# Editing a nanobody against a DUF3788 domain-containing protein

Target, a DUF3788 domain-containing protein: MPYERIISKEHRPSNENILKTIGDITYWLELRQYLESSYDFTPELIDGGKHGWAIRYRRSGKTLCNLIPEKGAFTVLIVLGKKEAEKALSIMDQLNANVRQLLDNAKQLHDGRWLWIRVRKQGDVKSIKELLKIKRKPKKAE

Starting nanobody, numbered sequentially along the chain: QVQLVETGGGLVQPGGSLRLSCTASGFTISKFKLTWYRQAPGKQRELVAVIQEDGNKTNYTDSVRGRFTISRDNTKNMVYLQMNSLKPEDTAVYYCNVNLLLSWGQGTQVTVSS

Structure prediction before any mutation:
């Protein structure tokens, strides 16, 4: 099903516009707070072209994930390199059914497997956190 | 509709006290760290206090430590800032947020007259 994303070359969206587009922002807030407290990656609003405006968490040339606002929801893009994808497959039993199917169906491209995870339930959020841990170990609590 | 509403500001003399409230609607605060910020005229918004999800850990900017207390009531979906020993330098509009991730509310004005 196609998703309505924020696509405007002329106008970068404000934070208010992003939140209004998503609507129920509970999972968005949970993931953003997790990312900013658990990792030292910097959020940046980027123009994703056909894929819409997104918040990209990136440091030193490495992208952890992109959060893409959509009408009524949002998508998390996680790109897994070859070793990361192998590790993700080894923990399939820790991922929810939706994310397991996305991982199984994702094609290996030259820059990795691109997982487009539309967040609809808590299980998606928990699975995303497990995949992020594969890409980068979270900093210690405290 | 996600909203944070700040109340409890007012005019007080130096040395006075105020208790600010932040009421959240459209989402449940129980999983989130909550923050208070303030903005004085002509200055950038600055962090004042942070409270963890369960209320057990708090942190404060140096200029308010020992005078201000942040607290939360997850059952009422509210966060508070108890401000004691107020000084003219505490004069500002006070805002609450989830670590800068939400749209700012209108805030609540605190004025400490000399």
């Amino acid at each position: 099903m196609p998703y309505e994303r924020i696509i405007s070359k002329e106008h970068r969206p404000s934070n208010e516009n992003i939140l209004k587009t998503i609507g129920d922002i509970t999972y968005w807030l949970e993931l953003r707070q997790y990312l900013e407290s658990s990792y030292d990656f910097t959020p940046e609003l980027i123009d994703g072209g056909k894929h819409g405006w997104a918040i990209r968490y990136r440091r030193s040339g490495k992208t952890l994930c992109n959060l893409i606002p959509e009408k009524g929801a949002f998508t998390v893009l996680i790109v897994l390199g070859k070793k990361e994808a192998e590790k993700a497959l080894s923990i399939m039993d820790q991922l929810n059914a939706n994310v397991r199917q996305l991982l199984d169906n994702a094609k290996q491209l030259h820059d990795g497997r691109w997982l487009w995870i539309r967040v609809r339930k808590q299980g998606d959020v928990k699975s995303i956190k497990e995949l992020l841990k594969i890409k980068r170990k979270p900093k210690k609590a405290e | 509709q996600v909203q944070l509403v700040e109340t409890g500001g007012g005019l007080v003399q130096p040395g006075g006290s105020l208790r600010l409230s932040c009421t959240a609607s459209g989402f449940t605060i129980s999983k989130f760290k909550l923050t208070w910020y303030r903005q004085a005229p002509g200055k950038q918004r600055e962090l004042v206090a942070v409270i963890q999800e369960d209320g057990n850990k708090t942190n404060y900017t140096d200029s308010v430590r020992g005078r201000f207390t942040i607290s939360r009531d997850n059952t009422k979906n509210m966060v508070y800032l108890q401000m004691n020993s107020l000084k003219p330098e505490d004069t500002a509009v006070y805002y609450c947020n989830v670590n800068l991730l939400l749209s700012w509310g209108q805030g609540t004005q605190v004025t400490v007259s000399s």

Nothing here was measured in a lab; the structures and the effect of each edit are computed predictions.

## CDR3 and its CDR1 neighbors

Step 1, Leu102→His, is predicted to destabilize the complex severely. In CDR3 of the starting design, our first baseline, Leu102 rests against the target's Leu29. Histidine makes that nonpolar contact more polar, which may be why the variant has no reliable placement on the target.

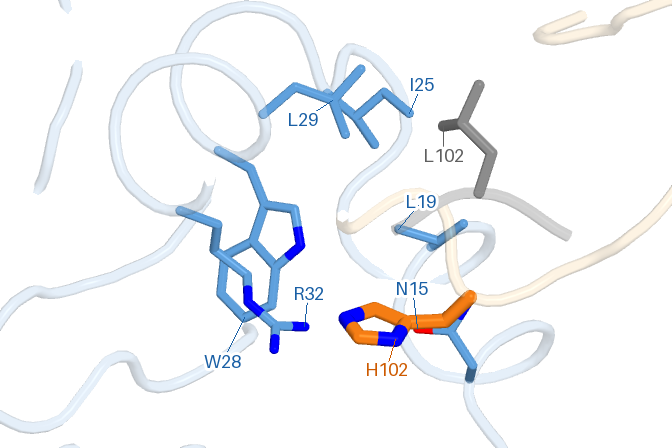
Leu102→His laid onto the earlier pose near target Asn15, Ile25 and Leu29, with the old side chain gray, the new one orange and target residues blue. Only one of the repeated predictions is pictured each time, with dashes for its possible hydrogen bonds; some don't hold up in repeat predictions, and the text doesn't count them.

In step 2, Phe32→Asn/Asn99→Trp is strongly detrimental to predicted binding. Phe32 in CDR1 covers target Leu29, Glu30 and Gln33, while Asn99 in CDR3 only grazes Gln33 and Glu36. The variant has no convincing pose. Losing the broad phenyl ring or adding tryptophan's bulk could each be responsible.

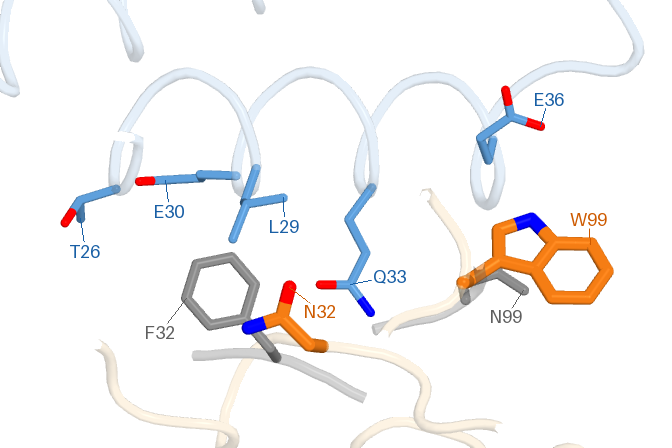
Phe32→Asn/Asn99→Trp with target Leu29, Glu30, Gln33 and Glu36.

Step 3, Val98→Ser/Asn99→Tyr, is very unfavorable for modelled binding. Both original CDR3 residues lie at the fringe of target Gln33, so the old contacts hardly explain why the docking becomes uncertain. Valine may support the loop, or tyrosine may crowd it.

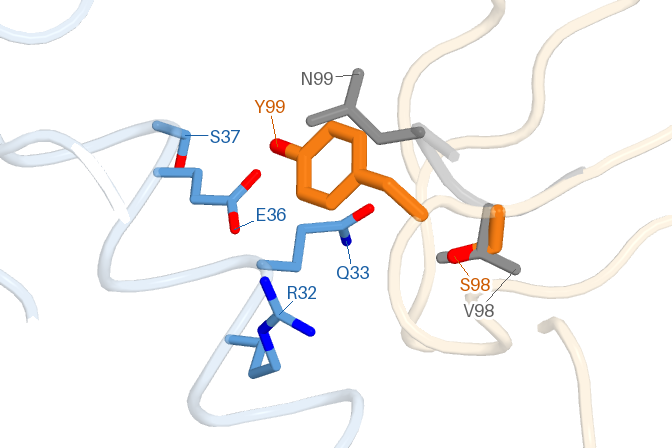
Val98→Ser/Asn99→Tyr laid onto the earlier pose beside target Arg32, Gln33 and Glu36.

Step 4, Val98→Ser/Leu101→Phe, sharply reduces predicted affinity. Leu101 in CDR3 sits against target Leu29, Arg32 and Gln33, and its backbone hydrogen-bonds to Asn15. No dependable pose remains. A rigid ring may fit poorly there, but Ser98, shared with the previous step, is also a suspect.

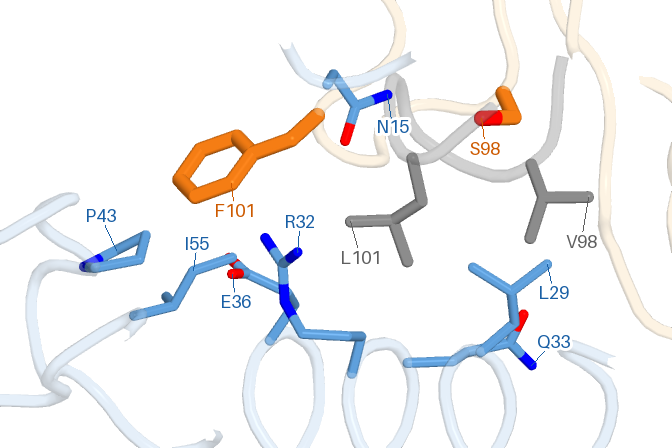
Val98→Ser/Leu101→Phe with target Asn15, Leu29, Arg32 and Gln33.

## The contacts around target Glu30, Gln33 and Glu36

With Lys31→Arg/Leu100→Phe in step 5, predicted binding gets better. Arg31 in CDR1 keeps the lysine's salt bridge to target Glu30 and hydrogen bond to Gln122, as you might expect when the positive charge is conserved. In CDR3, Leu100 only brushed target Asn15, whereas Phe100 leans on Glu36. The binder's Asn99 also gains a hydrogen bond to target Gln33. The credit can't be divided between the edits, and both enter the baseline.

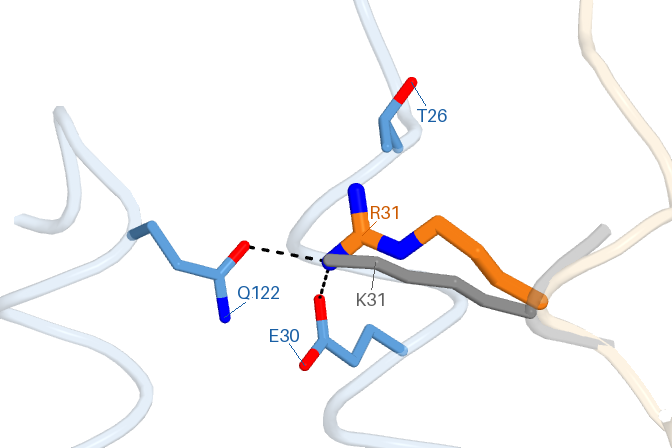
Lys31→Arg with target Thr26, Glu30 and Gln122.

The modelled interaction suffers badly in step 6, Glu53→Arg/Ser103→Arg. Glu53 in CDR2 was just within reach of target Gln33, and Ser103 in CDR3 skimmed Asn15, Glu16 and Leu19. Arginine near a glutamate sounds attractive, but the variant can't be placed with confidence. These edge positions may not tolerate the added bulk or charge.

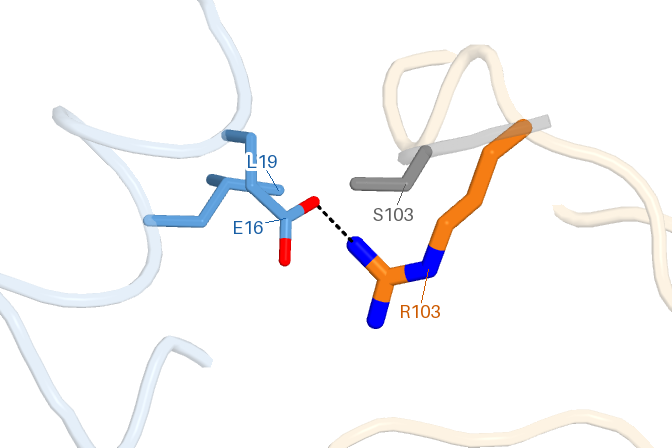
Ser103→Arg with target Glu16 and Leu19.

Step 7, Phe100→Asn/Leu102→His, is predicted to stabilize the complex. Asn100 replaces the ring's contact with a hydrogen bond to target Glu36, a natural partner for its amide, and also lies against Gln33. His102 trades leucine's contact with target Leu29 for a backbone hydrogen bond to Asn15.

The pose shifts too. The binder's Gly26 and Phe27 engage target Ile25, and Thr28 makes a backbone hydrogen bond to target Thr26, while Lys33 loses its hold on target Gln33 and Asn99 loses its earlier hydrogen bond there. His102 was harmful alone in step 1, so its effect appears to depend on its neighbors. This pair joins the baseline.

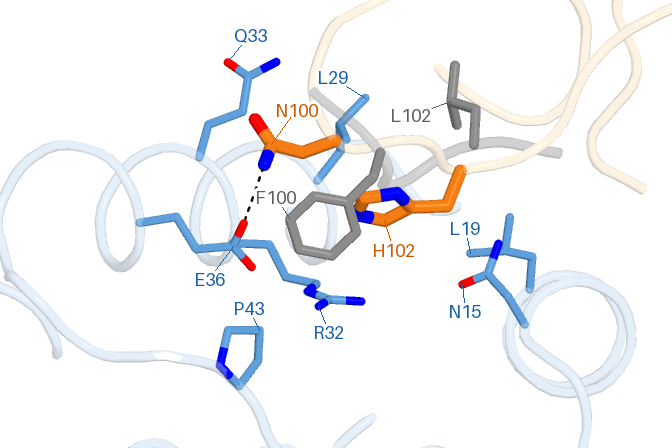
Phe100→Asn/Leu102→His with target Asn15, Leu29, Gln33 and Glu36.

Step 8, Leu101→Ile, is highly detrimental to computed binding. In the baseline's shifted pose, Leu101 contributes a backbone hydrogen bond to target Asn15. Isoleucine keeps it and adds contact with Leu29, Arg32 and Gln33. The binder moves again, restoring Lys33 to target Gln33 but losing the contacts that Gly26, Phe27 and Thr28 just gained. That exchange doesn't clearly explain so large a drop; branching next to the backbone may suit this loop poorly.

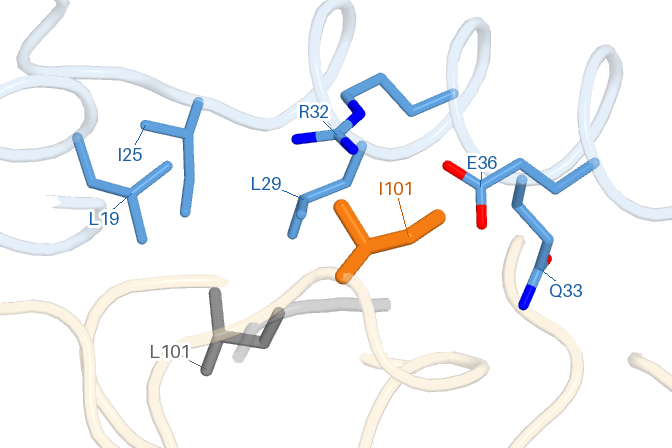
Leu101→Ile with target Leu29, Arg32 and Gln33.

## CDR1 along target Ile25 to Glu30

Step 9, Gly26→Pro/Phe32→Tyr, is very unfavorable for predicted binding. Gly26 in CDR1 had a backbone-to-backbone hydrogen bond with target Ile25, and Phe32 spanned Thr26, Leu29, Glu30 and Gln33. The variant finds no trustworthy pose. Proline restricts the backbone and lacks an amide hydrogen, while tyrosine brings a hydroxyl that needs room and a partner. Either could disrupt the fit.

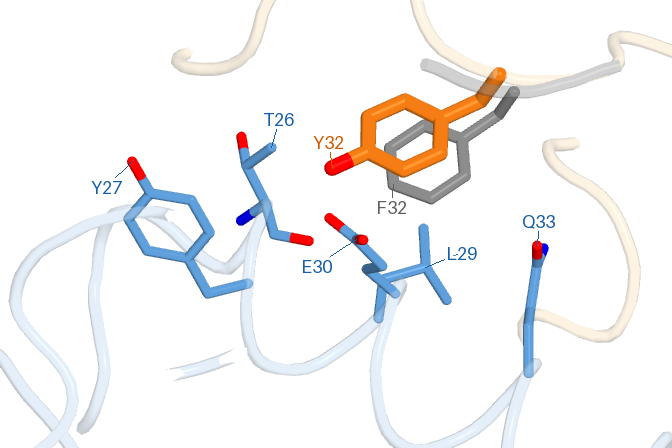
Phe32→Tyr laid onto the earlier pose near target Thr26, Leu29, Glu30 and Gln33.

Step 10, Thr28→Arg/Val98→Ile, greatly lowers expected affinity. Thr28 in CDR1 bonded to target Thr26 through a backbone hydrogen bond, and Val98 touched Leu29 in the baseline pose. Both replacements are larger, so crowding is plausible, but the new placement is too uncertain to show it.

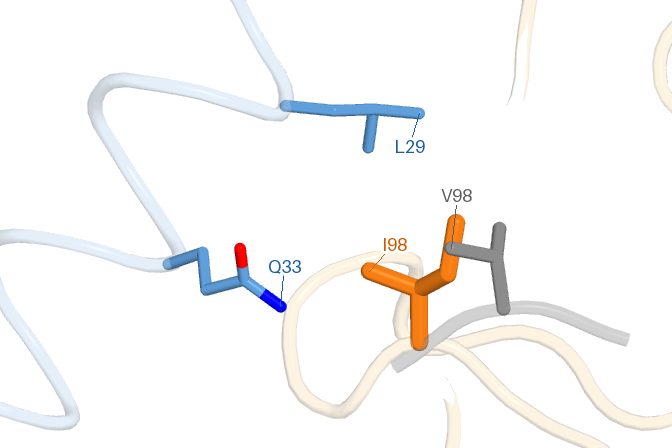
Val98→Ile with target Leu29 and Gln33.

With Phe27→Ile/Phe32→Val in step 11, modelled binding gets much worse. Phe27 lay across target Ile25, Thr26 and Leu29, next to the patch covered by Phe32. The replacements are still hydrophobic, yet no clear pose emerges. That suggests the reach or flat shape of at least one ring matters.

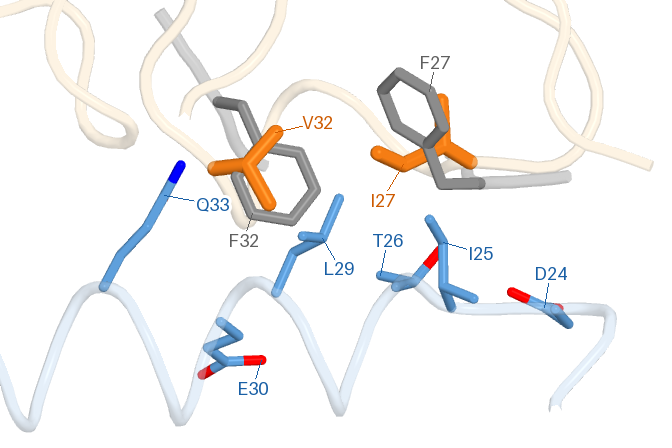
Phe27→Ile/Phe32→Val with target Ile25, Thr26, Leu29, Glu30 and Gln33.

## Backbone contacts and polar side chains

The predicted interaction suffers heavily in step 12, Gly26→Lys/Leu101→Tyr. The original binder residues made backbone hydrogen bonds to target Ile25 and Asn15, respectively, and the variant has no settled pose. Such bonds depend on loop shape, which could be upset by losing glycine's flexibility or by accommodating a ring.

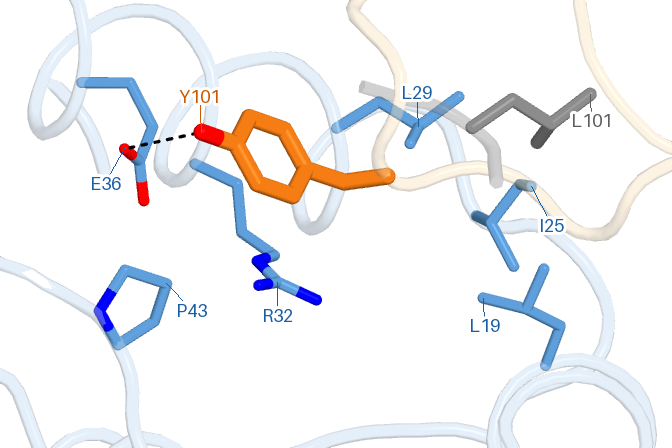
Leu101→Tyr with target Leu19, Ile25, Leu29 and Arg32.

Step 13, Asn99→Pro/His102→Asp, is predicted to destabilize the complex substantially. Position 99 keeps its backbone hydrogen bond to target Gln33, and position 102 keeps its own to Asn15, so these contacts don't account for the loss. Loop strain from proline or a poorly accommodated negative charge are possibilities.

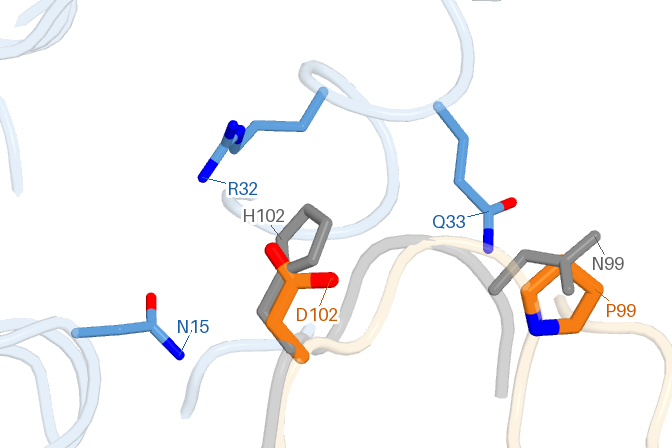
Asn99→Pro/His102→Asp with target Asn15, Arg32 and Gln33.

In step 14, Arg31→Ser/Leu101→Glu is strongly detrimental to modelled binding. Serine can't reproduce arginine's salt bridge to target Glu30 and is probably too short to reach Gln122. Glutamate puts a charge where leucine held a backbone bond to target Asn15, near a partly nonpolar surface. The docking becomes unreliable, and either edit could be the cause.

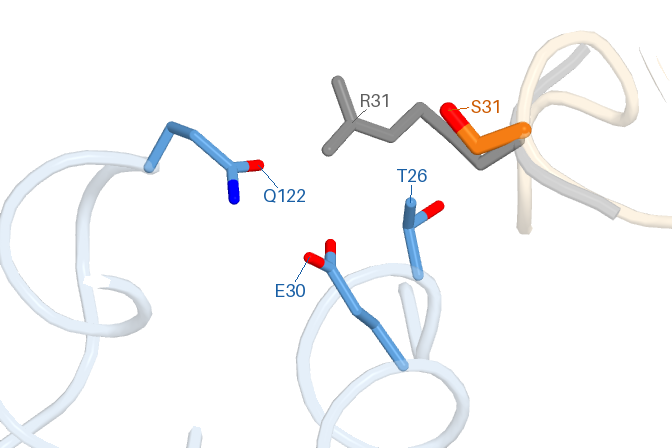
Arg31→Ser laid onto the earlier pose near target Thr26, Glu30 and Gln122.

## Positions 99 and 100 in CDR3

Step 15, Asn99→Ser, is favorable for predicted binding. Asparagine had a backbone hydrogen bond to target Gln33, whereas serine bonds to it through its side chain. As the pose shifts, the binder's Lys33 regains its backbone hydrogen bond and close contact with Gln33, and Leu101 settles against target Arg32. In exchange, Gly26 loses its bond to target Ile25, and Phe27 leaves Ile25 and Leu29.

A small hydroxyl side chain may let CDR3 sit more comfortably against the helix. Step 8 made a similar exchange and fared poorly, so the shift alone is an unlikely explanation. Ser99 goes into the baseline.

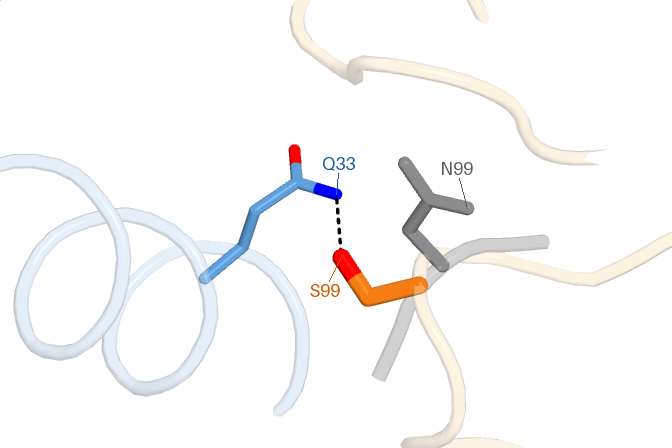
Asn99→Ser with target Gln33.

Step 16, Asn100→Phe, markedly reduces predicted affinity. Asn100 has no persistent target contact in the baseline, yet with phenylalanine there is no credible pose, so a lost contact doesn't explain it. The same ring was part of an improvement in step 5, when the binder had Asn99 and Leu102. Together with steps 1 and 7, this suggests that His102 works beside Asn100 but poorly beside a bulky nonpolar residue at 100.

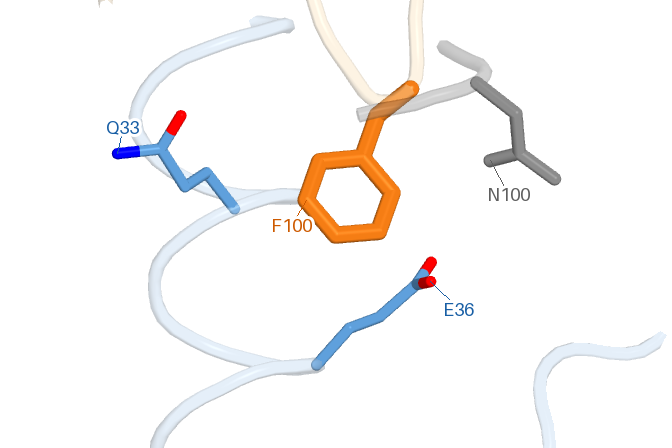
Asn100→Phe with target Gln33 and Glu36.

## The resulting interface

The best design overall comes from step 15 and carries Lys31→Arg/Asn99→Ser/Leu100→Asn/Leu102→His relative to the start. Its predicted binding is far better than the starting design's, and its interface is modelled with confidence.

Final nanobody: QVQLVETGGGLVQPGGSLRLSCTASGFTISRFKLTWYRQAPGKQRELVAVIQEDGNKTNYTDSVRGRFTISRDNTKNMVYLQMNSLKPEDTAVYYCNVSNLHSWGQGTQVTVSS

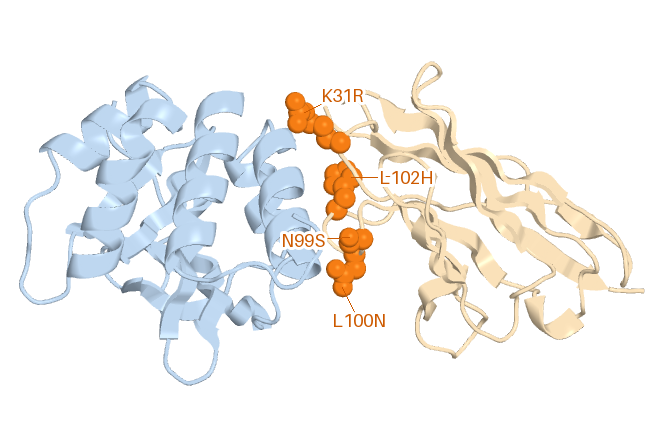
The whole final complex, with the target pale blue, the binder pale orange and side chains that differ from the start as orange spheres.

The predictions favor a binder that covers the target's helical face from Thr26 to Gln33. In CDR1, that means a positive side chain at 31, with arginine pairing with target Glu30 and touching Gln122, and phenylalanine at 32 over Thr26, Leu29 and Glu30. The binder's Lys33 and a small, polar Ser99 both hydrogen-bond to target Gln33, the former through a backbone contact.

In CDR3, they favor leucine at 101, against target Arg32 and Gln33 with a backbone bond to Asn15, and asparagine at 100 together with histidine at 102. His102 ends up on target Ile25, as does the framework's Val2.

The clearest things to avoid, each tested alone, are isoleucine at 101 and combining His102 with leucine or phenylalanine at 100. The predictions also disfavor rings or proline at 99, rings or glutamate at 101, aspartate at 102, arginine at 28, 53 or 103, and replacing Gly26, Phe27, Phe32 or Val98. Those edits came only in pairs, so their individual effects remain uncertain.